# Fitting an antibody to a SulP family sulfate permease

This site on an Enterobacterales SulP family sulfate permease poses a problem of mixed chemistry. Leucine, valine and isoleucine lie among arginines, lysines and glutamates, so a binder must cover greasy surface without stranding charges away from water.

Target sequence: MGRWWRYKWITFHPSLTAAAERIFSELLTRCDNYDTIILQWDAVPVLDAGGLNAFLRFTEALTEQQLLVITDIPFQPLKTLARARVKPISGKLNFYASLPEALAALQNN

Starting antibody Fv: VH: QVKLVQSGAEVKKPGASVKVSCKASGYTFTSYEMAWVRQAPGQGLEWIGEIYPGDGDTNYAQKFQGRATMTADTSTSTVYMELSSLRSEDTAVYYCARRRIFGGALAVWGQGTTVTVSS VL: DIQMTQSPSSLSASVGDRVTITCQASQDIDFFLNWYQQKPGKAPKLLIYYASNLQSGVPSRFSGSGSGTDYTFTISSLQPEDIATYYCQQWYSDPFTFGGGTKVEIK

The predicted pose of the binder on its target:
């Protein structure tokens, strides 16, 4: 219970394109008080240059103590992140196939 | 206060080796890749390679493959770059530089270490 | 290896002028390009990452744009403290090569 308000997850629009700047800008207003940010990407079939740009700016705002978790990422966005040298890093960025798997892993720790 | 502090200047003869250190502080050492970049006098920047201290994985530019060796000591948060079989054209300022956590940009730089190779 | 052709190699401009530097890659680098500033005797400083993102703490007069093989760095109003050499760097594929640099001076 006390650790639940430290998590936040958001379902994205079907594409992270030029509109992604508005989405991530709003997300940032909600991240200040959380140690873990969970992004569920099941409705994000495409991550283009505009979306990647917005994502990288979003990561600029994260602190050393914040963990970013991505779930349900489709193949194309995963390839785009990998090309951009966005990789799993213990304690910084984790990927899970589903939100339930992510929550189970976070509670075990 | 993220900081990268490098070892002092070196003077070497051709054929020798040099080992430059880069001590990191103010961040989680094992989470960020560290690159080495050099700059010969009056010239531009040249990427040598990088190391991921989290697992020790290295990646070298082909030009330096076989001569450059990068290592990390997680107990002291220090990266080392060793360059062997030195030539006069290896005379340069050698920089360590840490990547951003996400993406390939070199966000934090050491002060540089001057290596002079002369007879 | 990806060659980065930076131009001009040097330029002189007056305070307040708009300064434009270009960088051309030998192949499409899909916005994977950074811009750095280096003052004499100092380490380089990251200004712009992923073609157009301003690094934290960098003045807004600096900007980047471009796509494909052709990228542009702009100083909207040159200031005396902007005297430096500017470098582009691609990070599309290793080795992560730099451009030859552009030395910017005040008239």
């Amino acid at each position: 219970m006390g650790r639940w308000w430290r998590y936040k997850w958001i379902t994205f629009h079907p594409s992270l394109t030029a509109a992604a700047e508005r989405i991530f800008s709003e997300l940032l207003t909600r991240c200040d008080n959380y140690d873990t940010i969970i992004l569920q990407w099941d409705a994000v079939p495409v991550l283009d240059a505009g979306g990647l740009n917005a994502f990288l700016r979003f990561t600029e705002a994260l602190t050393e103590q914040q963990l970013l978790v991505i779930t349900d990422i489709p193949f194309q966005p995963l390839k785009t992140l990998a090309r951009a040298r966005v990789k799993p890093i213990s304690g910084k960025l984790n990927f899970y196939a589903s939100l339930p798997e992510a929550l189970a892993a976070l509670q075990n720790n | 206060q993220v900081k990268l502090v490098q070892s002092g200047a070196e003077v070497k003869k051709p054929g020798a080796s040099v080992k430059v250190s880069c001590k990191a502080s103010g961040y989680t050492f094992t989470s960020y890749e560290m690159a080495w970049v050099r700059q010969a006098p009056g010239q531009g920047l040249e990427w040598i390679g990088e190391i991921y201290p989290g697992d020790g994985d290295t990646n070298y530019a082909q030009k330096f493959q076989g001569r450059a060796t990068m290592t990390a000591d997680t107990s002291t948060s220090t990266v080392y770059m060793e360059l062997s079989s030195l030539r006069s054209e290896d005379t340069a300022v050698y920089y360590c530089a840490r990547r951003r956590i996400f993406g390939g940009a070199l966000a934090v730089w050491g002060q540089g270490t001057t290596v002079t190779v002369s007879s | 290896d990806i060659q980065m052709t930076q131009s001009p190699s040097s330029l002189s401009a007056s305070v307040g002028d708009r300064v434009t530097i270009t960088c051309q890659a030998s192949q499409d680098i899909d916005f994977f390009l950074n811009w750095y500033q280096q003052k004499p005797g100092k380490a380089p400083k990251l200004l712009i990452y992923y073609a157009s993102n301003l690094q934290s703490g960098v003045p807004s007069r600096f900007s980047g744009s471009g796509s494909g093989t052709d990228y542009t760095f702009t100083i909207s109003s040159l200031q005396p403290e902007d005297i430096a050499t500017y470098y582009c760097q691609q990070w599309y594929s290793d080795p992560f090569t730099f451009g030859g640099g552009t030395k910017v001076e005040i008239k």

Numbering runs sequentially along each chain, not by an antibody scheme. All structures and binding effects are computed rather than measured. Each trial is compared with the working design, the best so far.

## CDR-H1 and the light-chain edge

Q: Heavy-chain Ser31 rests against target Lys92. Which binds more strongly, Ser31→Ile or the starting design?

A: The variant is predicted to be stronger and becomes the working design. The isoleucine packs against target Ile89 instead, and this pairing of hydrocarbon side chains probably helps. Heavy-chain Arg100 also gains packing with target Glu60, and the light-chain Tyr92 backbone hydrogen-bonds to target Arg85.

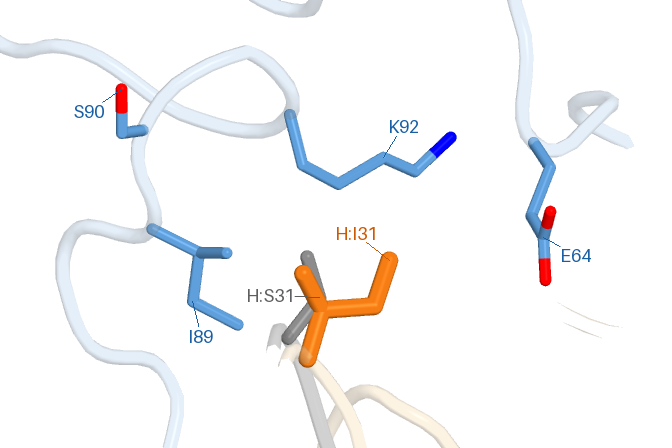
Heavy-chain Ser31→Ile, with the old side chain gray, the new one orange, and target Glu64, Ile89, Ser90 and Lys92 blue. Only one of the repeated predictions is pictured each time, with dashes for its possible hydrogen bonds; only those that persist from model to model count as bonds in the text.

Q: Light-chain Asp94 only grazes target Arg85. Does Asp94→Gln improve binding?

A: No, predicted binding is on a par, so aspartate stays. Glutamine finds no lasting contact, suggesting that this peripheral charge contributes little.

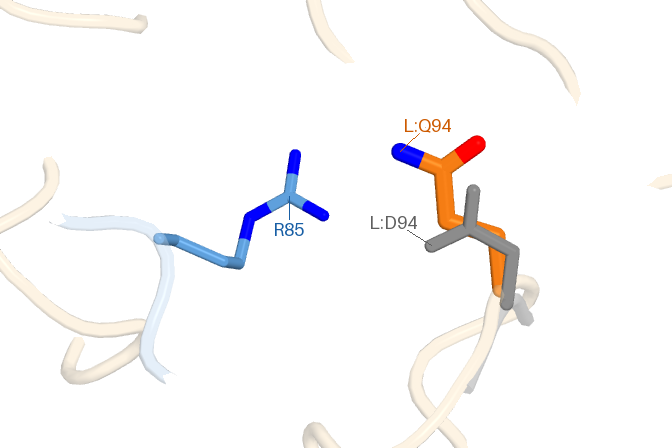
Light-chain Asp94→Gln with target Arg85.

Q: Light-chain Asp30 forms a salt bridge with target Arg83. Is the Asp30→Arg variant a stronger binder?

A: No, it is predicted to be far weaker and is dropped. It cannot be placed reliably on the target, but turning an attractive charge pair into a repulsive one is a likely cause.

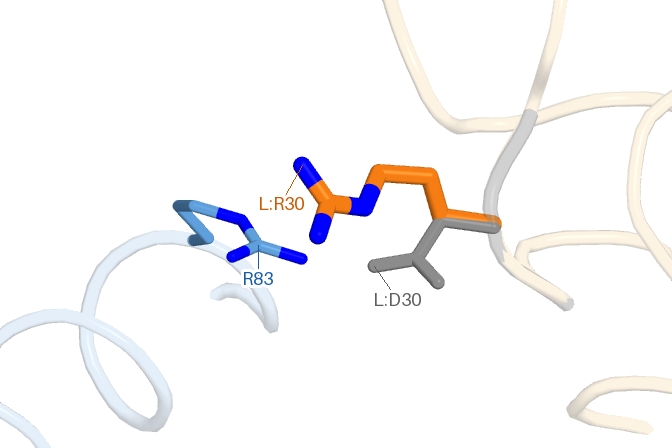
Light-chain Asp30→Arg laid onto the earlier design's pose, with target Arg83.

Q: Light-chain Tyr92 hydrogen-bonds to target Arg85 through its own backbone. Is Tyr92→Ala worth pursuing?

A: Yes, it is predicted to bind better and joins the working design. The hydrogen bond survives, since it needs no ring. The contacts do not explain the gain.

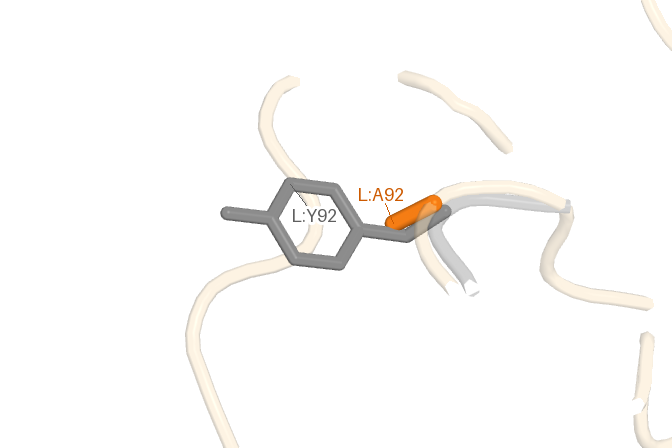
Light-chain Tyr92→Ala, with no target residue close enough to draw.

## CDR-H3 and its neighbours

Q: Heavy-chain Arg100 pairs with target Glu60 and bonds to the Leu56 backbone. Heavy-chain Ile101 touches target Ile89 and Lys92, while heavy-chain Phe102 covers target Thr59, Val86, Ile89 and Leu93. Could Arg100→Lys, Ile101→Arg and Phe102→Tyr together tighten the hold?

A: No, the modelled hold is far looser, and the set is dropped. The antibody shifts: lysine keeps target Glu60 but loses Leu56, arginine reaches the target backbone at Thr63 and Gln66, and none of the three packs against target Ile89. Lost nonpolar contact may matter, though no single swap can be blamed.

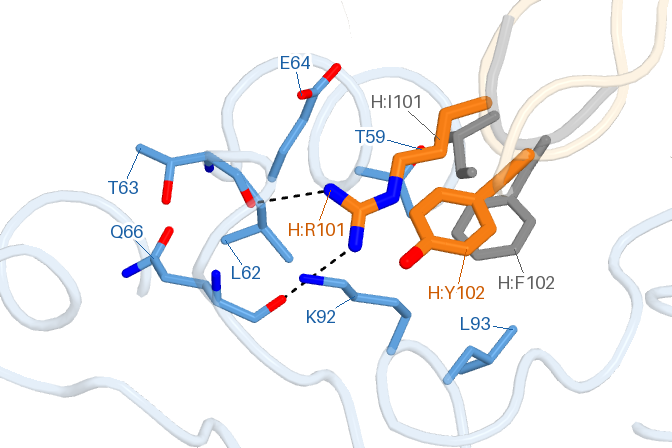
Heavy-chain Phe102→Tyr and Ile101→Arg with target Thr59, Thr63, Gln66, Lys92 and Leu93.

Q: Heavy-chain Ile101 lies against target Ile89 and Lys92, light-chain Trp91 against target Ala84 and Arg85, and light-chain Phe96 against that same arginine. Which way, if any, do Ile101→Arg, Trp91→Tyr and Phe96→Tyr move binding?

A: Downward, in the prediction, so the working design stands. The new arginine hydrogen-bonds to the target Thr63 backbone and light-chain Tyr96 to target Arg85, but heavy-chain Gly103 loses its backbone bond with target Ala84. The added polar contacts may not repay the cost of shedding water.

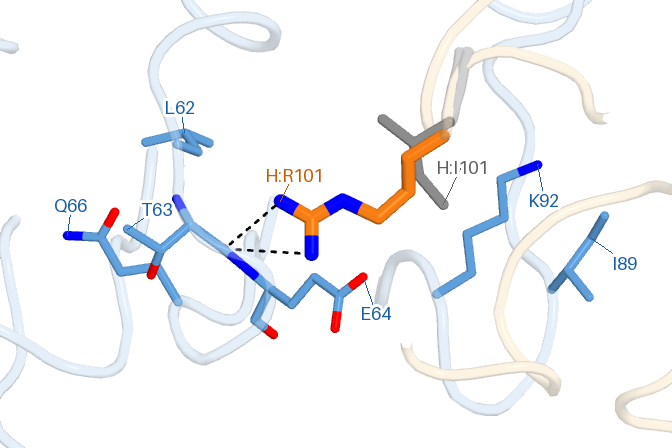
Heavy-chain Ile101→Arg with target Thr63, Ile89 and Lys92.

## Around target Arg83, Glu64 and Arg85

Q: Light-chain Asp30 pairs with target Arg83, light-chain Tyr49 skims target Leu56, Arg57 and Glu60, and light-chain Ser52 hydrogen-bonds to target Asn53. Which binds more strongly, the working design or a variant with Asp30→Leu, Tyr49→Lys and Ser52→Met?

A: The working design, by a wide predicted margin. The variant has no dependable bound structure. Leucine cannot make the salt bridge and methionine lacks serine's hydroxyl, so either loss could contribute.

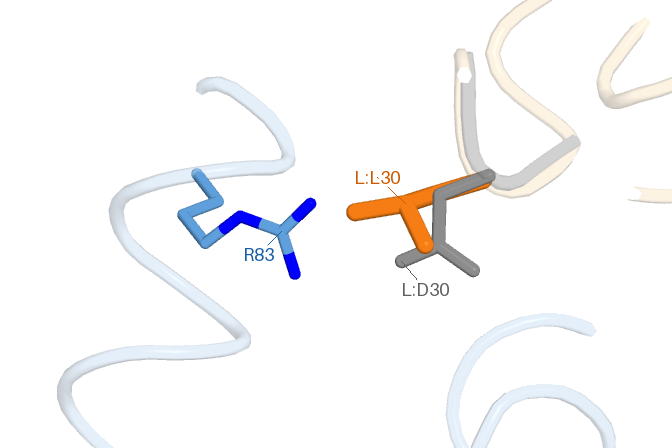
Light-chain Asp30→Leu laid onto the earlier design's pose, with target Arg83.

Q: Heavy-chain Tyr27 brushes target Glu64, heavy-chain Thr28 hydrogen-bonds to it, and light-chain Phe31 leans on target Ala49. Do Tyr27→His, Thr28→Val and Phe31→Val improve binding?

A: No, predicted binding declines sharply, and the swaps are discarded. The placement is uncertain. Removing threonine's hydroxyl or phenylalanine's broad ring might be responsible, but this trial cannot separate the effects.

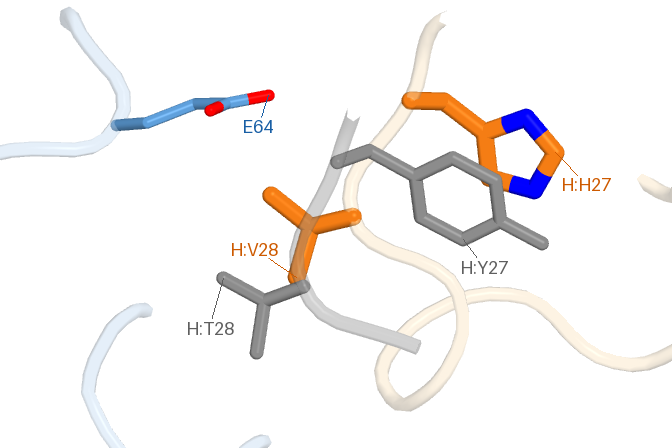
Heavy-chain Thr28→Val and Tyr27→His with target Glu64.

Q: Light-chain Phe32 sits against target Arg83 and Ala84. Does Phe32→Tyr make a stronger binder?

A: No, a far weaker one is predicted, so phenylalanine stays. No trustworthy pose emerges. Tyrosine adds only a hydroxyl, which suggests that this spot lacks room or a partner for a polar group.

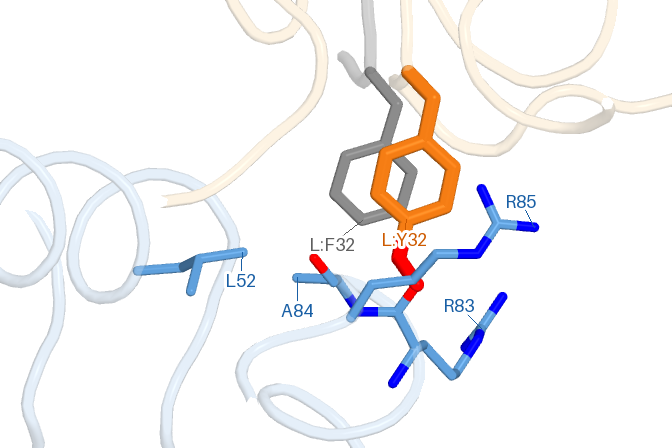
Light-chain Phe32→Tyr with target Leu52, Arg83, Ala84 and Arg85.

Q: Light-chain Ser93 scarcely reaches target Arg85. Is Ser93→Gln worth pursuing?

A: Not for binding, which is predicted to be about unchanged, and serine stays. Despite its length, glutamine makes the same glancing contact.

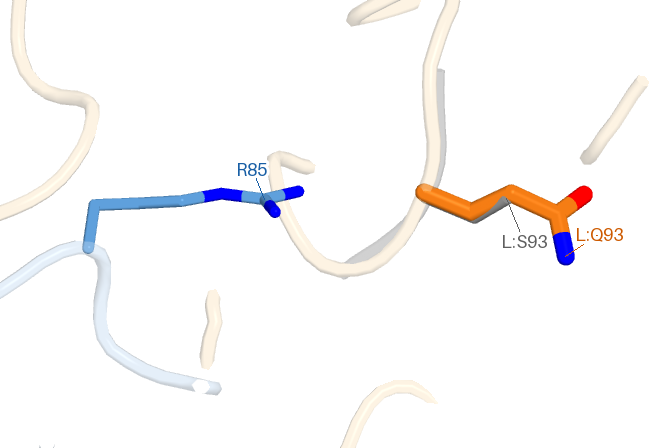
Light-chain Ser93→Gln with target Arg85.

Q: Could light-chain Ser93→Arg, at that same fringe of target Arg85, give a tighter hold?

A: No, the computed hold stays similar, and the swap is not kept. Contact remains marginal, so the added positive charge probably sits in water, where repulsion is screened.

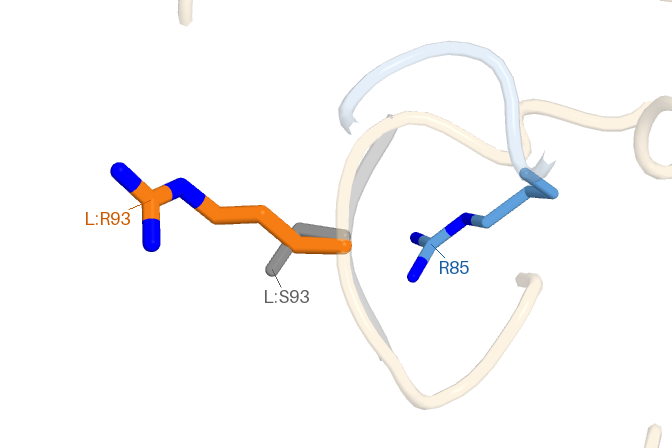
Light-chain Ser93→Arg with target Arg85.

## The aromatic contacts and CDR-L2

Q: Heavy-chain Phe102 nestles among target Thr59, Val86, Ile89 and Leu93. In what direction, if any, does Phe102→Tyr alone move binding?

A: Predicted binding moves downward, so phenylalanine remains. Tyrosine gains a hydrogen bond to the target Lys92 backbone but loses Ile89, and some packing elsewhere lapses. This largely nonpolar patch seems to prefer a plain ring.

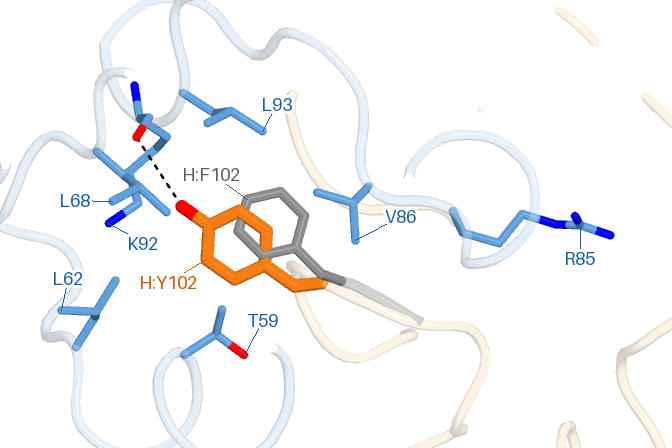
Heavy-chain Phe102→Tyr with target Thr59, Val86, Lys92 and Leu93.

Q: Light-chain Asn53 hydrogen-bonds to the target's own Asn53 and lies along target Arg57. How does light-chain Asn53→Trp rank against the working design?

A: The working design is predicted to bind far more strongly and is retained. The variant settles into no reliable pose. A bulky indole probably cannot fit where the small amide makes its bond.

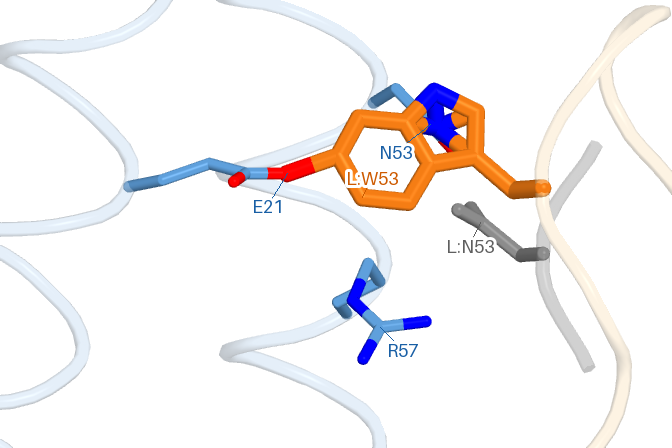
Light-chain Asn53→Trp with target Glu21, Asn53 and Arg57.

Q: Light-chain Trp91 covers target Ala84 and Arg85, and its backbone bonds to that arginine. Does Trp91→Tyr alone improve binding?

A: No, predicted binding declines, and the working design stands. Tyrosine keeps the target Arg85 contacts, but target Ala84 loses both the ring and its backbone bond with heavy-chain Gly103. In this setting, those losses may account for the decline.

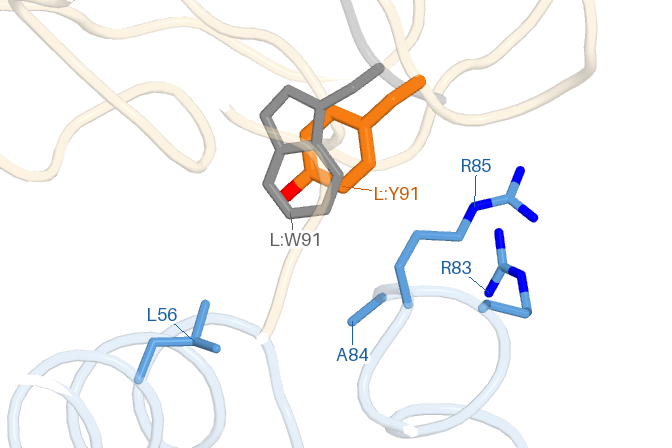
Light-chain Trp91→Tyr with target Leu56, Arg83, Ala84 and Arg85.

Q: Heavy-chain Tyr52 touches target Lys87, heavy-chain Arg100 engages target Glu60 and Leu56, and light-chain Trp91 covers target Ala84 and Arg85. Is combining Tyr52→Ala, Arg100→Lys and Trp91→Tyr worth pursuing?

A: Yes, it is predicted to bind better, and all three swaps enter the working design. Alanine makes no stable contact, lysine keeps the salt bridge to target Glu60, and tyrosine holds target Arg85. Heavy-chain Phe102 gains target Lys92, light-chain Tyr49 gains target Glu60, and the heavy-chain Gly103 backbone bonds with target Arg85 rather than Ala84. Since Trp91→Tyr alone is unfavorable, context appears to matter, but neither heavy-chain swap can be credited separately.

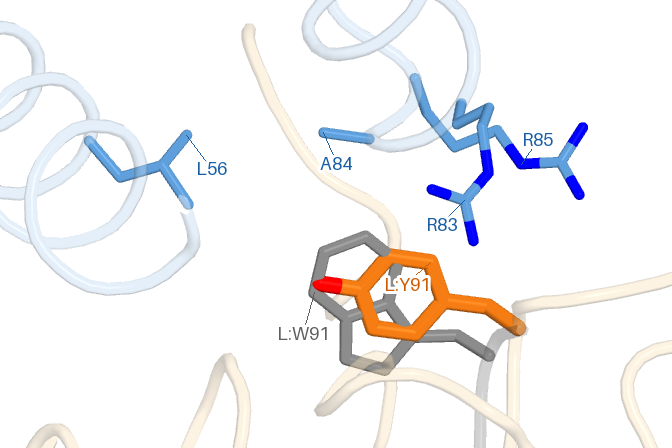
Light-chain Trp91→Tyr, one of the combined swaps, with target Leu56, Arg83, Ala84 and Arg85.

Q: Light-chain Phe32 now contacts target Leu52, Arg83 and Ala84. Could Phe32→Asp tighten the hold?

A: No, the predicted hold is far looser, and the ring stays. Aspartate hardly reaches target Arg83 and Ala84 and forms no salt bridge. As with tyrosine here, the likely lesson is that this position needs nonpolar packing, despite the nearby positive charge.

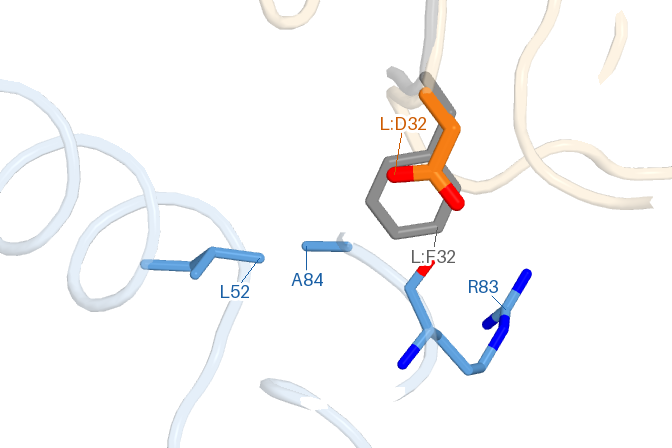
Light-chain Phe32→Asp with target Leu52, Arg83 and Ala84.

Q: Heavy-chain Phe102 contacts target Thr59, Val86, Lys92 and Leu93, light-chain Tyr49 meets target Glu60, and light-chain Tyr91 holds target Arg85. Which way, if any, do Phe102→Tyr, Tyr49→Lys and Tyr91→Glu move binding?

A: Steeply downward, by prediction, so none is kept. Without a credible pose, new charge pairs cannot be confirmed. Phe102→Tyr is unfavorable alone, and trading two rings for flexible charged groups may add to the cost.

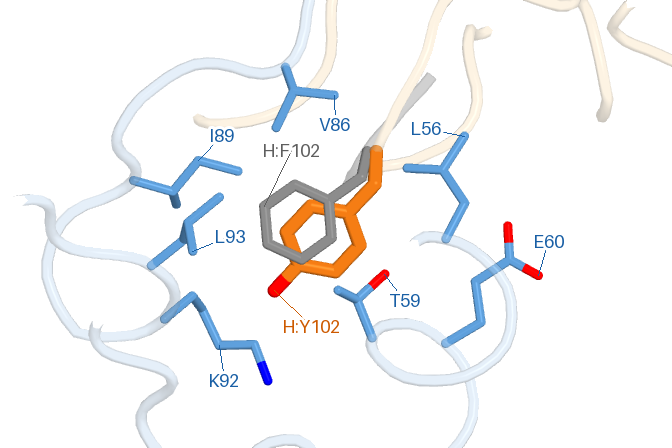
Heavy-chain Phe102→Tyr with target Thr59, Val86, Ile89, Lys92 and Leu93.

Q: Heavy-chain Thr28 hydrogen-bonds to target Glu64, light-chain Asn53 bonds to target Asn53 and Arg57, and light-chain Tyr91 holds target Arg85. Which binds more strongly, the working design or a variant with Thr28→Leu, Asn53→Asp and Tyr91→Leu?

A: The working design is predicted to be far stronger and stays. Aspartate gains a salt bridge to target Arg57, but heavy-chain Leu28 loses the side-chain hydrogen bond. Target Arg85 gives up its bonds to the binder's backbone and pairs with heavy-chain Glu33 and Glu50, close to the like-charged heavy-chain Arg99. The new salt bridges apparently fail to offset this disruption.

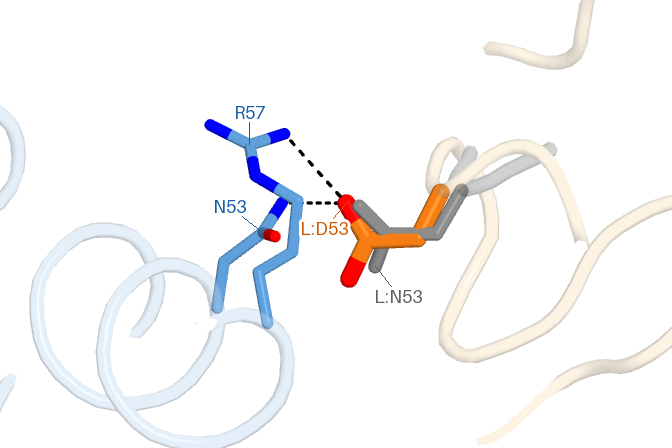
Light-chain Asn53→Asp with target Asn53 and Arg57.

## The whole interface

The best design carries heavy-chain Ser31→Ile, Tyr52→Ala and Arg100→Lys, with light-chain Trp91→Tyr and Tyr92→Ala. It has a confidently modelled interface and is predicted to bind far better than the start.

Final sequence: VH: QVKLVQSGAEVKKPGASVKVSCKASGYTFTIYEMAWVRQAPGQGLEWIGEIAPGDGDTNYAQKFQGRATMTADTSTSTVYMELSSLRSEDTAVYYCARRKIFGGALAVWGQGTTVTVSS VL: DIQMTQSPSSLSASVGDRVTITCQASQDIDFFLNWYQQKPGKAPKLLIYYASNLQSGVPSRFSGSGSGTDYTFTISSLQPEDIATYYCQQYASDPFTFGGGTKVEIK

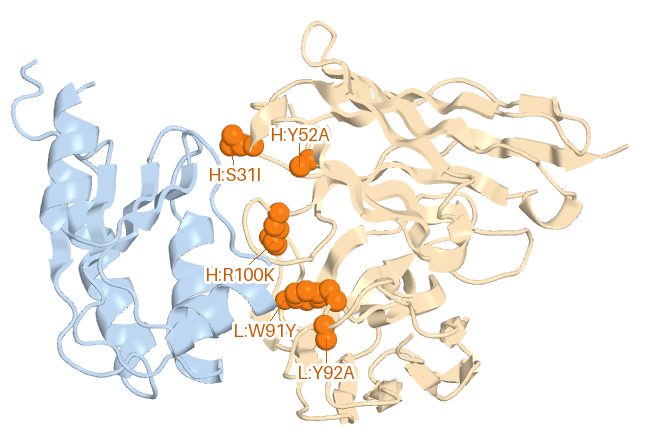
The final complex, with the target pale blue, the binder pale orange and the changed side chains as orange spheres.

The predictions favor nonpolar side chains on the target's greasy patches: heavy-chain Phe102 against target Val86 and Leu93, light-chain Phe32 against target Leu52 and Ala84, and heavy-chain Ile31 against target Ile89.

Around these, they favor matched polar partners: an acid at light-chain position 30 for target Arg83, a base at heavy-chain position 100 for target Glu60, and a small amide at light-chain position 53. Heavy-chain Thr28 appears to suit target Glu64, though it is never swapped alone. Target Arg85 is best served by backbone hydrogen bonds and an aromatic ring at light-chain position 91, with alanine next door at 92. Light-chain positions 93 and 94 tolerate the swaps tried.

The predictions argue against adding a hydroxyl to either key phenylalanine, reversing the charge that faces target Arg83, crowding light-chain position 53, or giving up a packed ring for a possible salt bridge.